# Side-chain replacements in a minibinder against GemA

The target was the bacterial regulatory protein GemA, or possibly one domain of it. The site was a largely helical surface with a hydrophobic centre and a border of polar and acidic residues.

Target sequence: MKLTNKQMALLHVAKSKLDLSEHQYRATLVQIAEVTSATELDQDGFDAIMGFFEYLGFTPLTPRAKDYGTRPGMASFAQIELILALWHEYTGGKAGEAELNKWLLRTWKISSLRFLSKAMAPKAITALKSMKARAA

Starting binder, 65 residues: MNKRRFKKFKKRVKKRGFPPYVQEIILEQYKKQSPKKQKKQEKYQKKNGKKFRKQIKKLKKYYEQ

A model of the two together, with the target as the first chain:
Amino acid sequence: MKLTNKQMALLHVAKSKLDLSEHQYRATLVQIAEVTSATELDQDGFDAIMGFFEYLGFTPLTPRAKDYGTRPGMASFAQIELILALWHEYTGGKAGEAELNKWLLRTWKISSLRFLSKAMAPKAITALKSMKARAA
Amino acid sequence: MNKRRFKKFKKRVKKRGFPPYVQEIILEQYKKQSPKKQKKQEKYQKKNGKKFRKQIKKLKKYYEQ
């Protein structure tokens, strides 16, 4: 049984939050789940990987973004989930998606997260990481 | 880094039965954290020990096949 888009996004969020190198991430997949890519994971493999990430200190985020479906040219599922994770961490959970959308509008003239382009998503992620690092 | 605290942590990781390279990843992640975060993570792992023992048992099954 293949992983859902939400499960794939959670793996990318965990890799980023734990600051795993590509080598470390790949070794985790090989040594724990006996796969060379996340796309090869089944549900049991996913559970094993996530359990290990929790041991390392990752707390899975409750997904808050709606599945916007396929949107050519727009930010990926993983990018959207990472942005929401970074926003949650930056605000301490005190500000929601409405406040995030105001920030997007103010900063990049984007009316909501739904309309964030593939090209702009890395820029928003970088900005949020910088804001979070300074607040820490 | 407190070398005595690290040695104790390393011994605990070995006792839990993680595969050797996975142990290396755990130790490297521990070293990256501030002493404050290291203590917080150890407390979390101790509090959730039963959960992690079940998870480690599943990992050993995968590894030993």

All structures and binding outcomes described here were predicted, and none was measured.

In the starting model, binder helices 2 and 3 and the loop before helix 2 lay against target Ile32, Phe52, Tyr55 and Leu56. Each candidate was built from the best design so far, termed the incumbent, and compared with it.

## Helices 2 and 3 beside target Tyr55 and Leu56

The modeled complex suggested that Gln45→Ile, in binder helix 3, loosened binding relative to the starting design. The glutamine had packed against target Tyr55 and hydrogen-bonded to its backbone. An isoleucine side chain cannot form that bond, which may explain why this candidate could not be placed reliably. It was discarded.

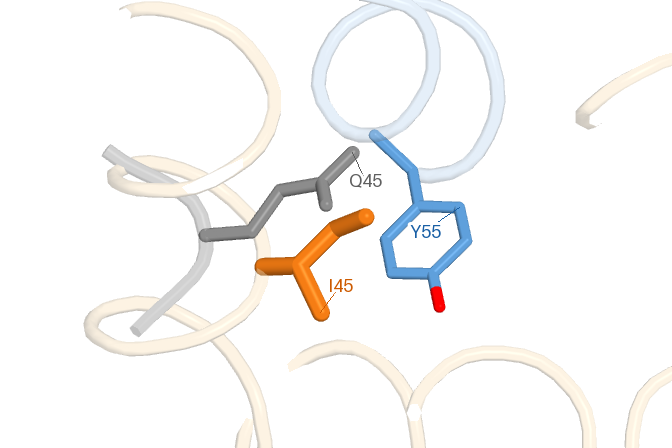
Binder Gln45→Ile beside target Tyr55, with the old side chain in gray, the new one in orange and the target in blue. Throughout, dashed lines are the polar contacts of just the one model drawn; the text goes by what most predictions agree on, which may be fewer bonds.

The predicted affinity of the Gln29→Gly candidate came out behind the incumbent's. From binder helix 2, the glutamine had bonded to the backbone of target Leu18 and rested on Leu56. No dependable pose emerged with glycine, which removes the side chain and may also weaken the helix, and glutamine was retained.

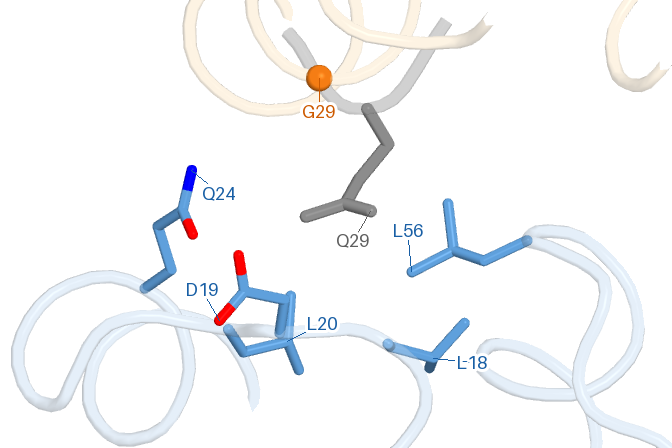
Binder Gln29→Gly, superposed on the earlier pose, near target Leu18 and Leu56.

According to the prediction, combining Pro19→Leu, Phe52→Met and Tyr62→Trp made the binder worse at holding the target. In helix 3, binder Phe52 had lain against target Glu54 and Tyr55, whereas binder Tyr62 and the loop residue Pro19 had only grazed the site. The new pose was uncertain, no single replacement could be blamed, and all were dropped.

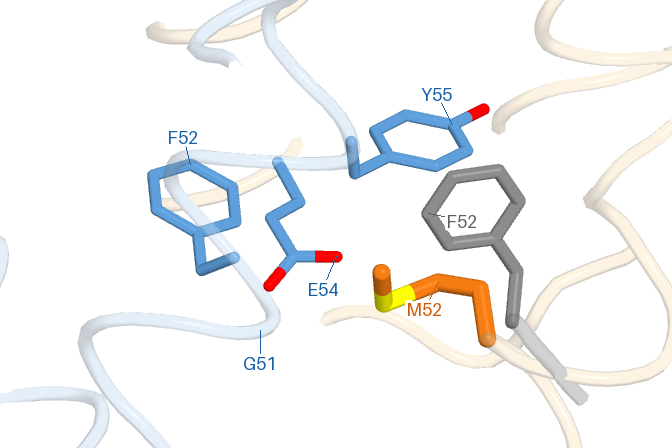
Binder Phe52→Met, superposed on the earlier pose, near target Glu54 and Tyr55.

With Tyr44→His in binder helix 3, computed binding stayed about where it was. Tyrosine had scarcely reached target Glu54, while histidine touched target Gly57 and bonded to its backbone. Binder Lys32 and Gln41 lost their hydrogen bonds to the target backbone, perhaps offsetting that gain. The starting design remained the incumbent.

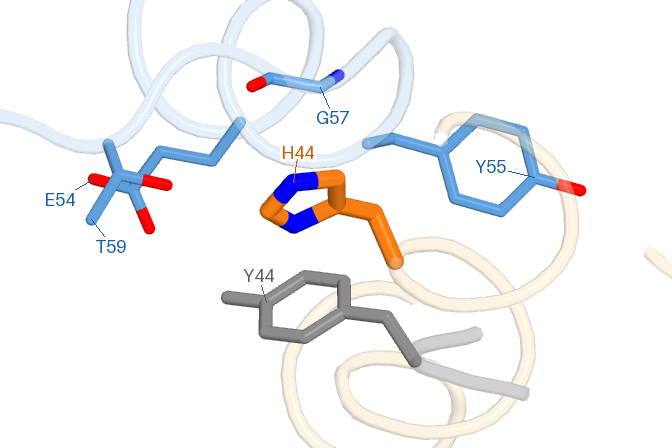
Binder Tyr44→His with target Glu54, Tyr55, Gly57 and Thr59.

## The loop and helix 3 around target Phe52

The predicted outcome of Phe18→Trp, in the binder loop, was a far more stable complex. Tryptophan kept the packing against target Phe52 and Tyr55 and added a hydrogen bond to Tyr55. Its larger ring and NH donor probably suited an aromatic patch that also offers a polar partner. Elsewhere, binder Ile25 reached target Ala27, and binder Lys32 bonded to target Gln24. This candidate became the incumbent.

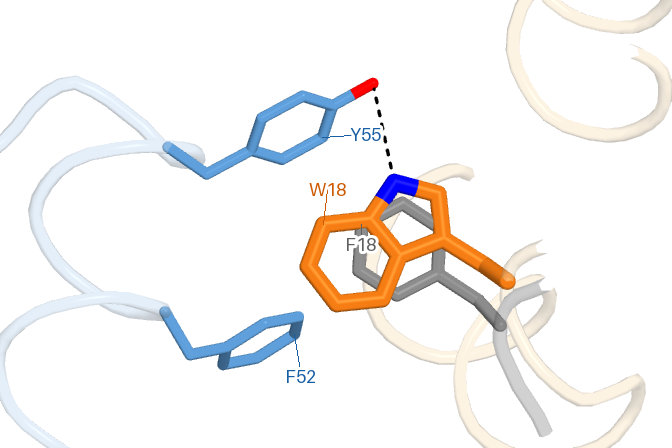
Binder Phe18→Trp with target Phe52 and Tyr55.

In the candidate carrying Gln55→Leu and Tyr62→Arg, both in binder helix 3, predicted binding was enhanced. The glutamine had bonded to the backbone of target Ala48 and touched Gly51; leucine instead made nonpolar contact with target Ala48 and Phe52. Where tyrosine had merely brushed target Glu34, arginine formed a salt bridge and also bonded to the backbone of target Gln31 and Ile32. Either replacement could have contributed, and both were carried forward.

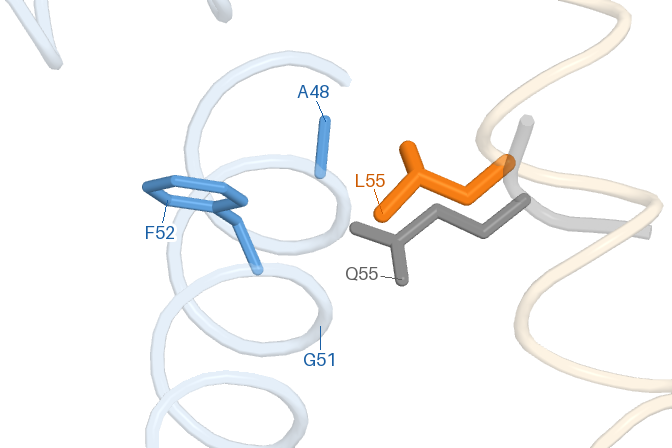
Binder Gln55→Leu with target Ala48, Gly51 and Phe52.

Modeling suggested that Trp18→Tyr, Gln45→Tyr and Phe52→Thr together loosened binding greatly. All three original binder residues had contacted target Tyr55, the tryptophan and glutamine also through hydrogen bonds. The candidate had no trustworthy pose, plausibly because several supports around that tyrosine changed at once, and it was rejected.

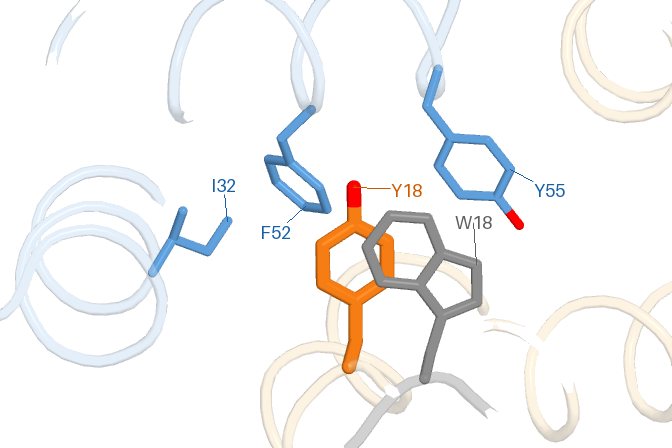
Binder Trp18→Tyr with target Ile32, Phe52 and Tyr55.

## The flanks at target Gln31 and Leu18

The expected affinity of the Tyr21→Glu candidate came out roughly even with the incumbent's. Both side chains, projecting from binder helix 2, leaned on target Gln31, so this contact apparently did not need an aromatic ring. The incumbent was unchanged.

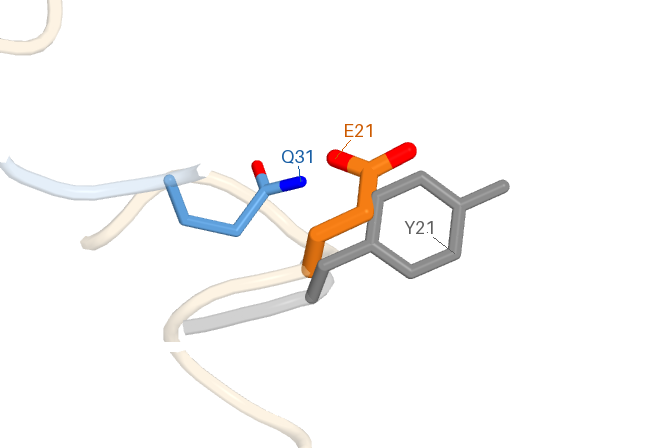
Binder Tyr21→Glu beside target Gln31.

By prediction, Gln29→Phe left the binder no better or worse at holding the target. Phenylalanine exchanged a hydrogen bond to the backbone of target Leu18 for packing against Leu18 and Leu20, and still touched target Leu56. Taken with the glycine result, this suggested that a substantial side chain mattered more than that particular bond. The replacement was not kept.

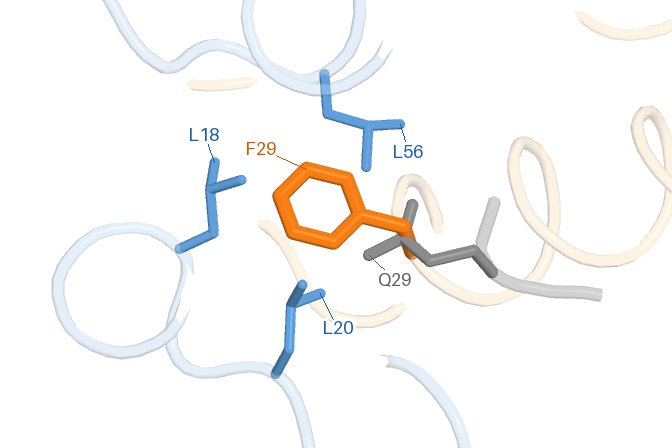
Binder Gln29→Phe among target Leu18, Leu20 and Leu56.

When Tyr21→Glu was combined with Lys58→Tyr and Tyr63→Gln, computed binding went up. Binder Glu21 again rested on target Gln31. In binder helix 3, Lys58 had hardly reached target Asp44 and Tyr63 had hydrogen-bonded to target Gln31, but neither successor made a steady contact. The contacts did not explain the gain, and Tyr21→Glu alone had been neutral. All three replacements entered the incumbent.

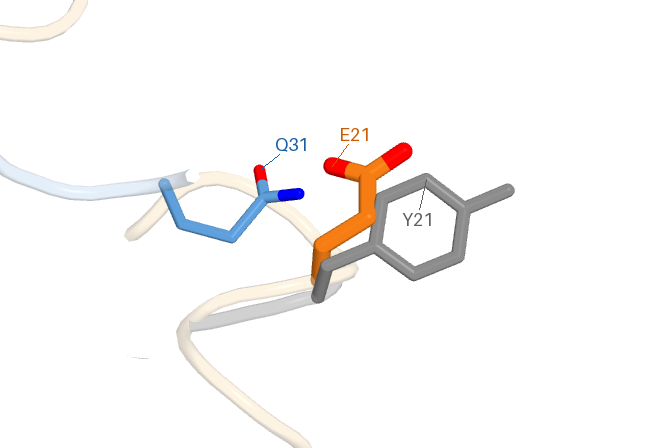
Binder Tyr21→Glu in the combined candidate, with target Gln31.

## The polar rim and the face of helix 3

The modeled outcome of Lys32→Asp, Lys51→Tyr and Leu59→Pro was a severely destabilized complex. Binder Lys32 had bonded to target Gln24 and the Asp19 backbone, binder Lys51 had formed a salt bridge with target Glu54, and binder Leu59 had covered target Ile32. No reliable pose remained. Charge repulsion, loss of the salt bridge and a proline within helix 3 were all plausible causes, and the set was discarded.

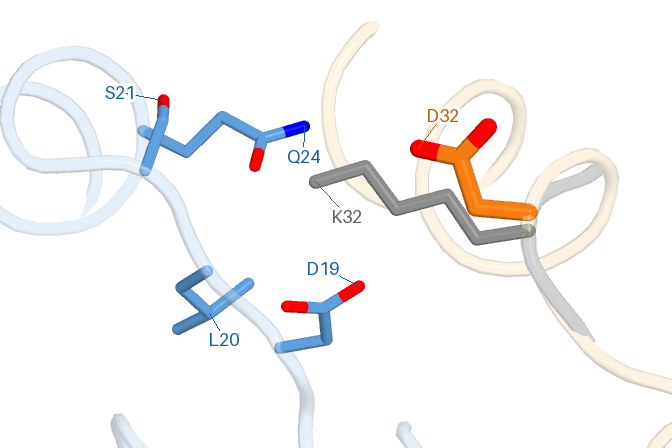
Binder Lys32→Asp, superposed on the earlier pose, near target Asp19 and Gln24.

In the candidate with Gln29→Phe, Phe52→Gln and Leu55→Ile, predicted binding was diminished. Binder Phe29 added target Leu18 and Leu20 to the existing Leu56 contact. However, binder Gln52 lost target Glu54 while keeping Tyr55, and binder Ile55 lost target Ala48 and Phe52 while keeping Gly51. Since Gln29→Phe had earlier been neutral, thinner packing along helix 3 seemed the likelier cause. The incumbent stood.

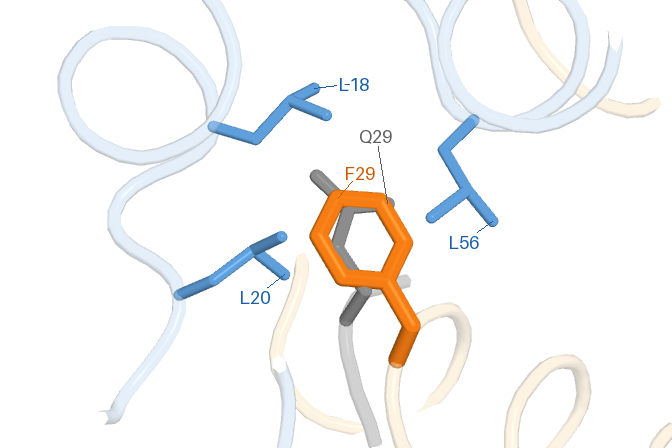
Binder Gln29→Phe in the combined candidate, with target Leu18, Leu20 and Leu56.

The modeled complex indicated that Trp18→Phe with Gln41→Leu loosened binding. Binder Phe18 still touched target Tyr55 but lacked the hydrogen bond to it and the contact with target Phe52. In helix 3, binder Leu41 stayed against target Leu56 but could not reproduce glutamine's bond to the Tyr55 backbone. This comparison could not separate the two effects, and neither replacement was kept.

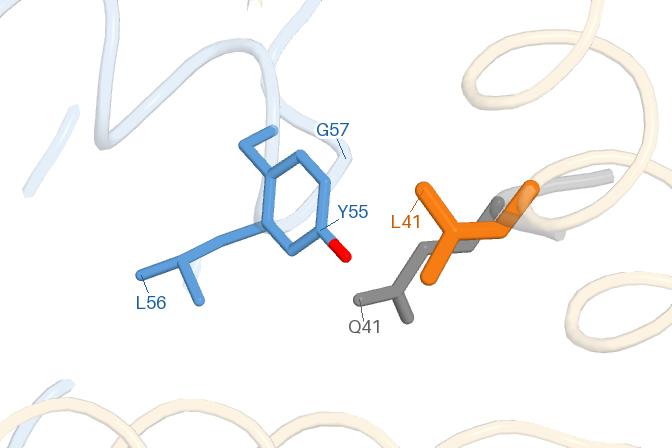
Binder Gln41→Leu with target Tyr55, Leu56 and Gly57.

## The surface from target Ile32 to Tyr55

The computed affinity of the Leu59→Ile candidate came out about level with the incumbent's. Both isomers packed from binder helix 3 against target Ile32, suggesting that this hydrophobic contact tolerated either branching pattern. Leucine was retained.

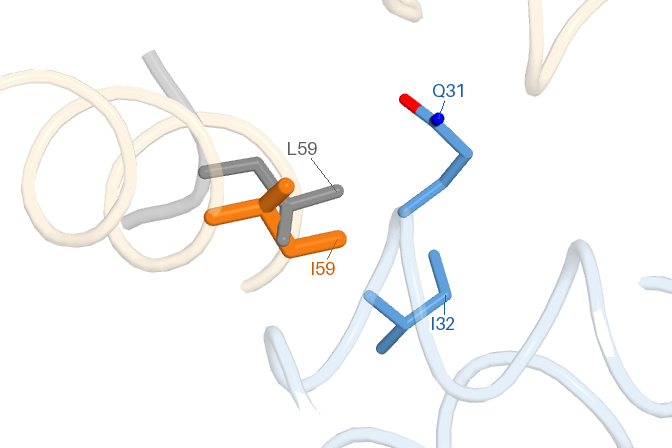
Binder Leu59→Ile with target Gln31 and Ile32.

According to the prediction, Arg16→Ile with Val22→Leu made little difference to the binder's hold on the target. In binder helix 1, isoleucine gave up arginine's hydrogen bond to target Tyr55 and only skimmed that residue. In helix 2, leucine kept valine's contacts with target Ile32 and Phe52 and added Gln31. The effects may have cancelled or both been small, and the pair was not adopted.

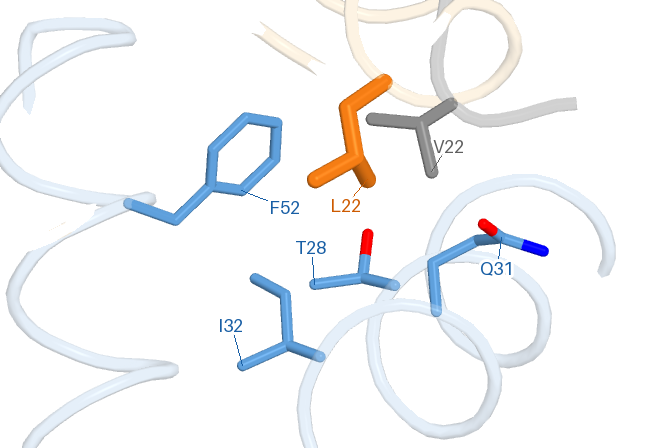
Binder Val22→Leu with target Thr28, Gln31, Ile32 and Phe52.

With Lys32→Arg, Gln41→Met and Leu55→Met, expected binding fell sharply. Binder Lys32 and Gln41 had bonded to the backbone of target Asp19 and Tyr55, respectively, and binder Leu55 had fitted against target Ala48, Gly51 and Phe52. Although charge was conserved, the candidate could not be positioned with confidence, leaving the cause unresolved. It was rejected.

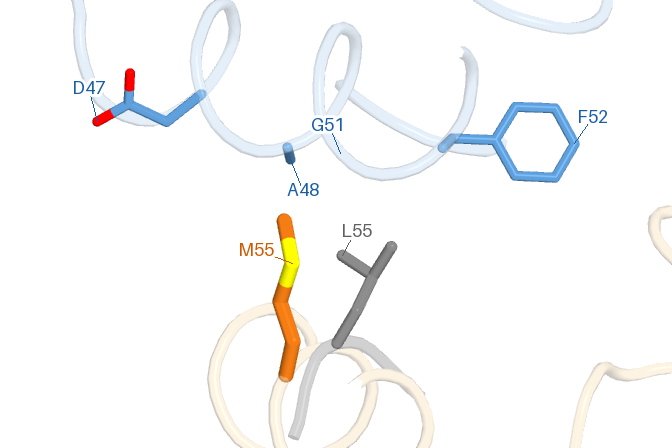
Binder Leu55→Met, superposed on the earlier pose, near target Ala48, Gly51 and Phe52.

The predicted outcome of Tyr44→Phe, Phe52→Tyr and Arg62→Tyr, all in binder helix 3, was a less stable complex. Lacking a hydroxyl, binder Phe44 touched target Glu54 without hydrogen-bonding to it. Binder Tyr62 lost the salt bridge to target Glu34 and the backbone bonds to Gln31 and Ile32. These losses may have outweighed a new bond from binder Tyr52 to the backbone of target Tyr55. The incumbent was retained.

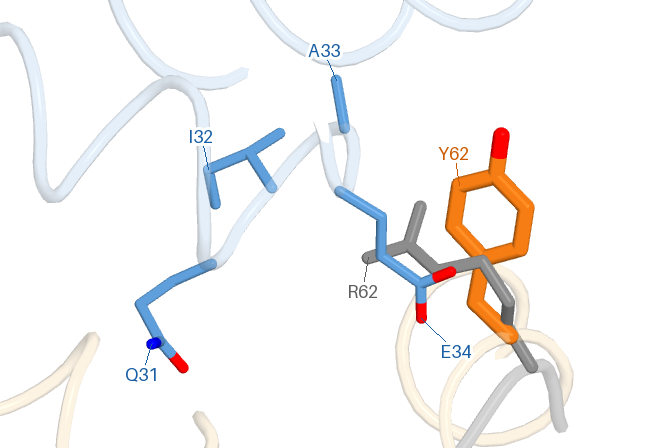
Binder Arg62→Tyr with target Gln31, Ile32, Ala33 and Glu34.

In the candidate bearing Trp18→Phe alone, modeled binding was diminished. The smaller ring again lost target Phe52 and the hydrogen bond to target Tyr55, and binder Arg16 also lost its bond to that tyrosine. This loop replacement was therefore enough to weaken predicted binding without Gln41→Leu, and tryptophan was kept.

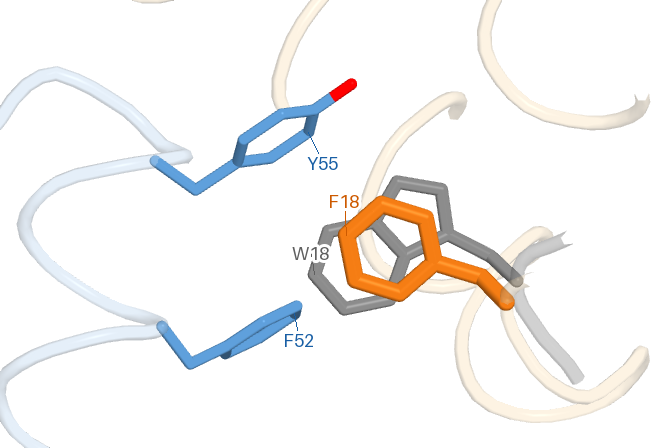
Binder Trp18→Phe with target Phe52 and Tyr55.

## The whole interface

The best design carried Phe18→Trp, Tyr21→Glu, Gln55→Leu, Lys58→Tyr, Tyr62→Arg and Tyr63→Gln. Its interface was modeled with confidence, and it was predicted to bind far better than the starting design.

Final binder: MNKRRFKKFKKRVKKRGWPPEVQEIILEQYKKQSPKKQKKQEKYQKKNGKKFRKLIKYLKKRQEQ

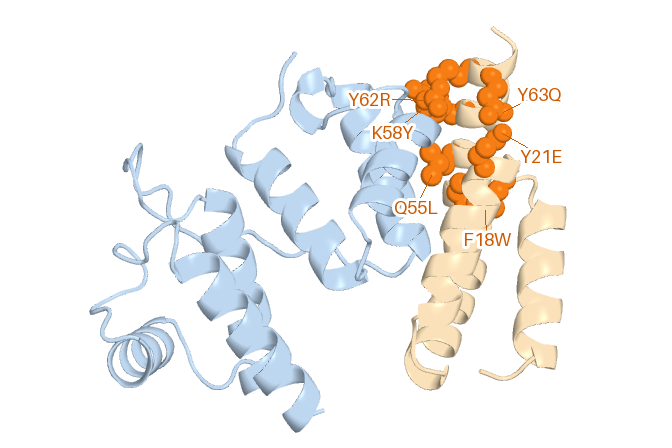
The final complex, with the target in pale blue, the binder in pale orange and side chains that differ from the start as orange spheres.

The predictions favored a binder that covered target Ile32, Phe52, Tyr55 and Leu56 with hydrophobic side chains and surrounded them with hydrogen bonds. The clearest preference was for tryptophan at binder position 18, which supplied both aromatic packing and a bond to target Tyr55. Binder Val22, Ile25, Ile26, Phe52, Leu55 and Leu59 completed the nonpolar face. Binder position 59 also accepted isoleucine, position 21 took tyrosine or glutamate, and position 29 took glutamine or phenylalanine.

At the rim, the favored design reached the target backbone through binder Lys32, Gln41 and Gln45, and set the positive charges of binder Lys51 and Arg62 opposite target Glu54 and Glu34. Apart from Gln45, these rim residues were varied only in combinations, as were binder Phe52 and Leu55, so their individual importance was less certain. In the binder, the predictions disfavored phenylalanine at position 18, glycine at 29 and isoleucine at 45, along with combinations that replaced Phe52 or Leu55, removed the salt bridges or put proline into helix 3.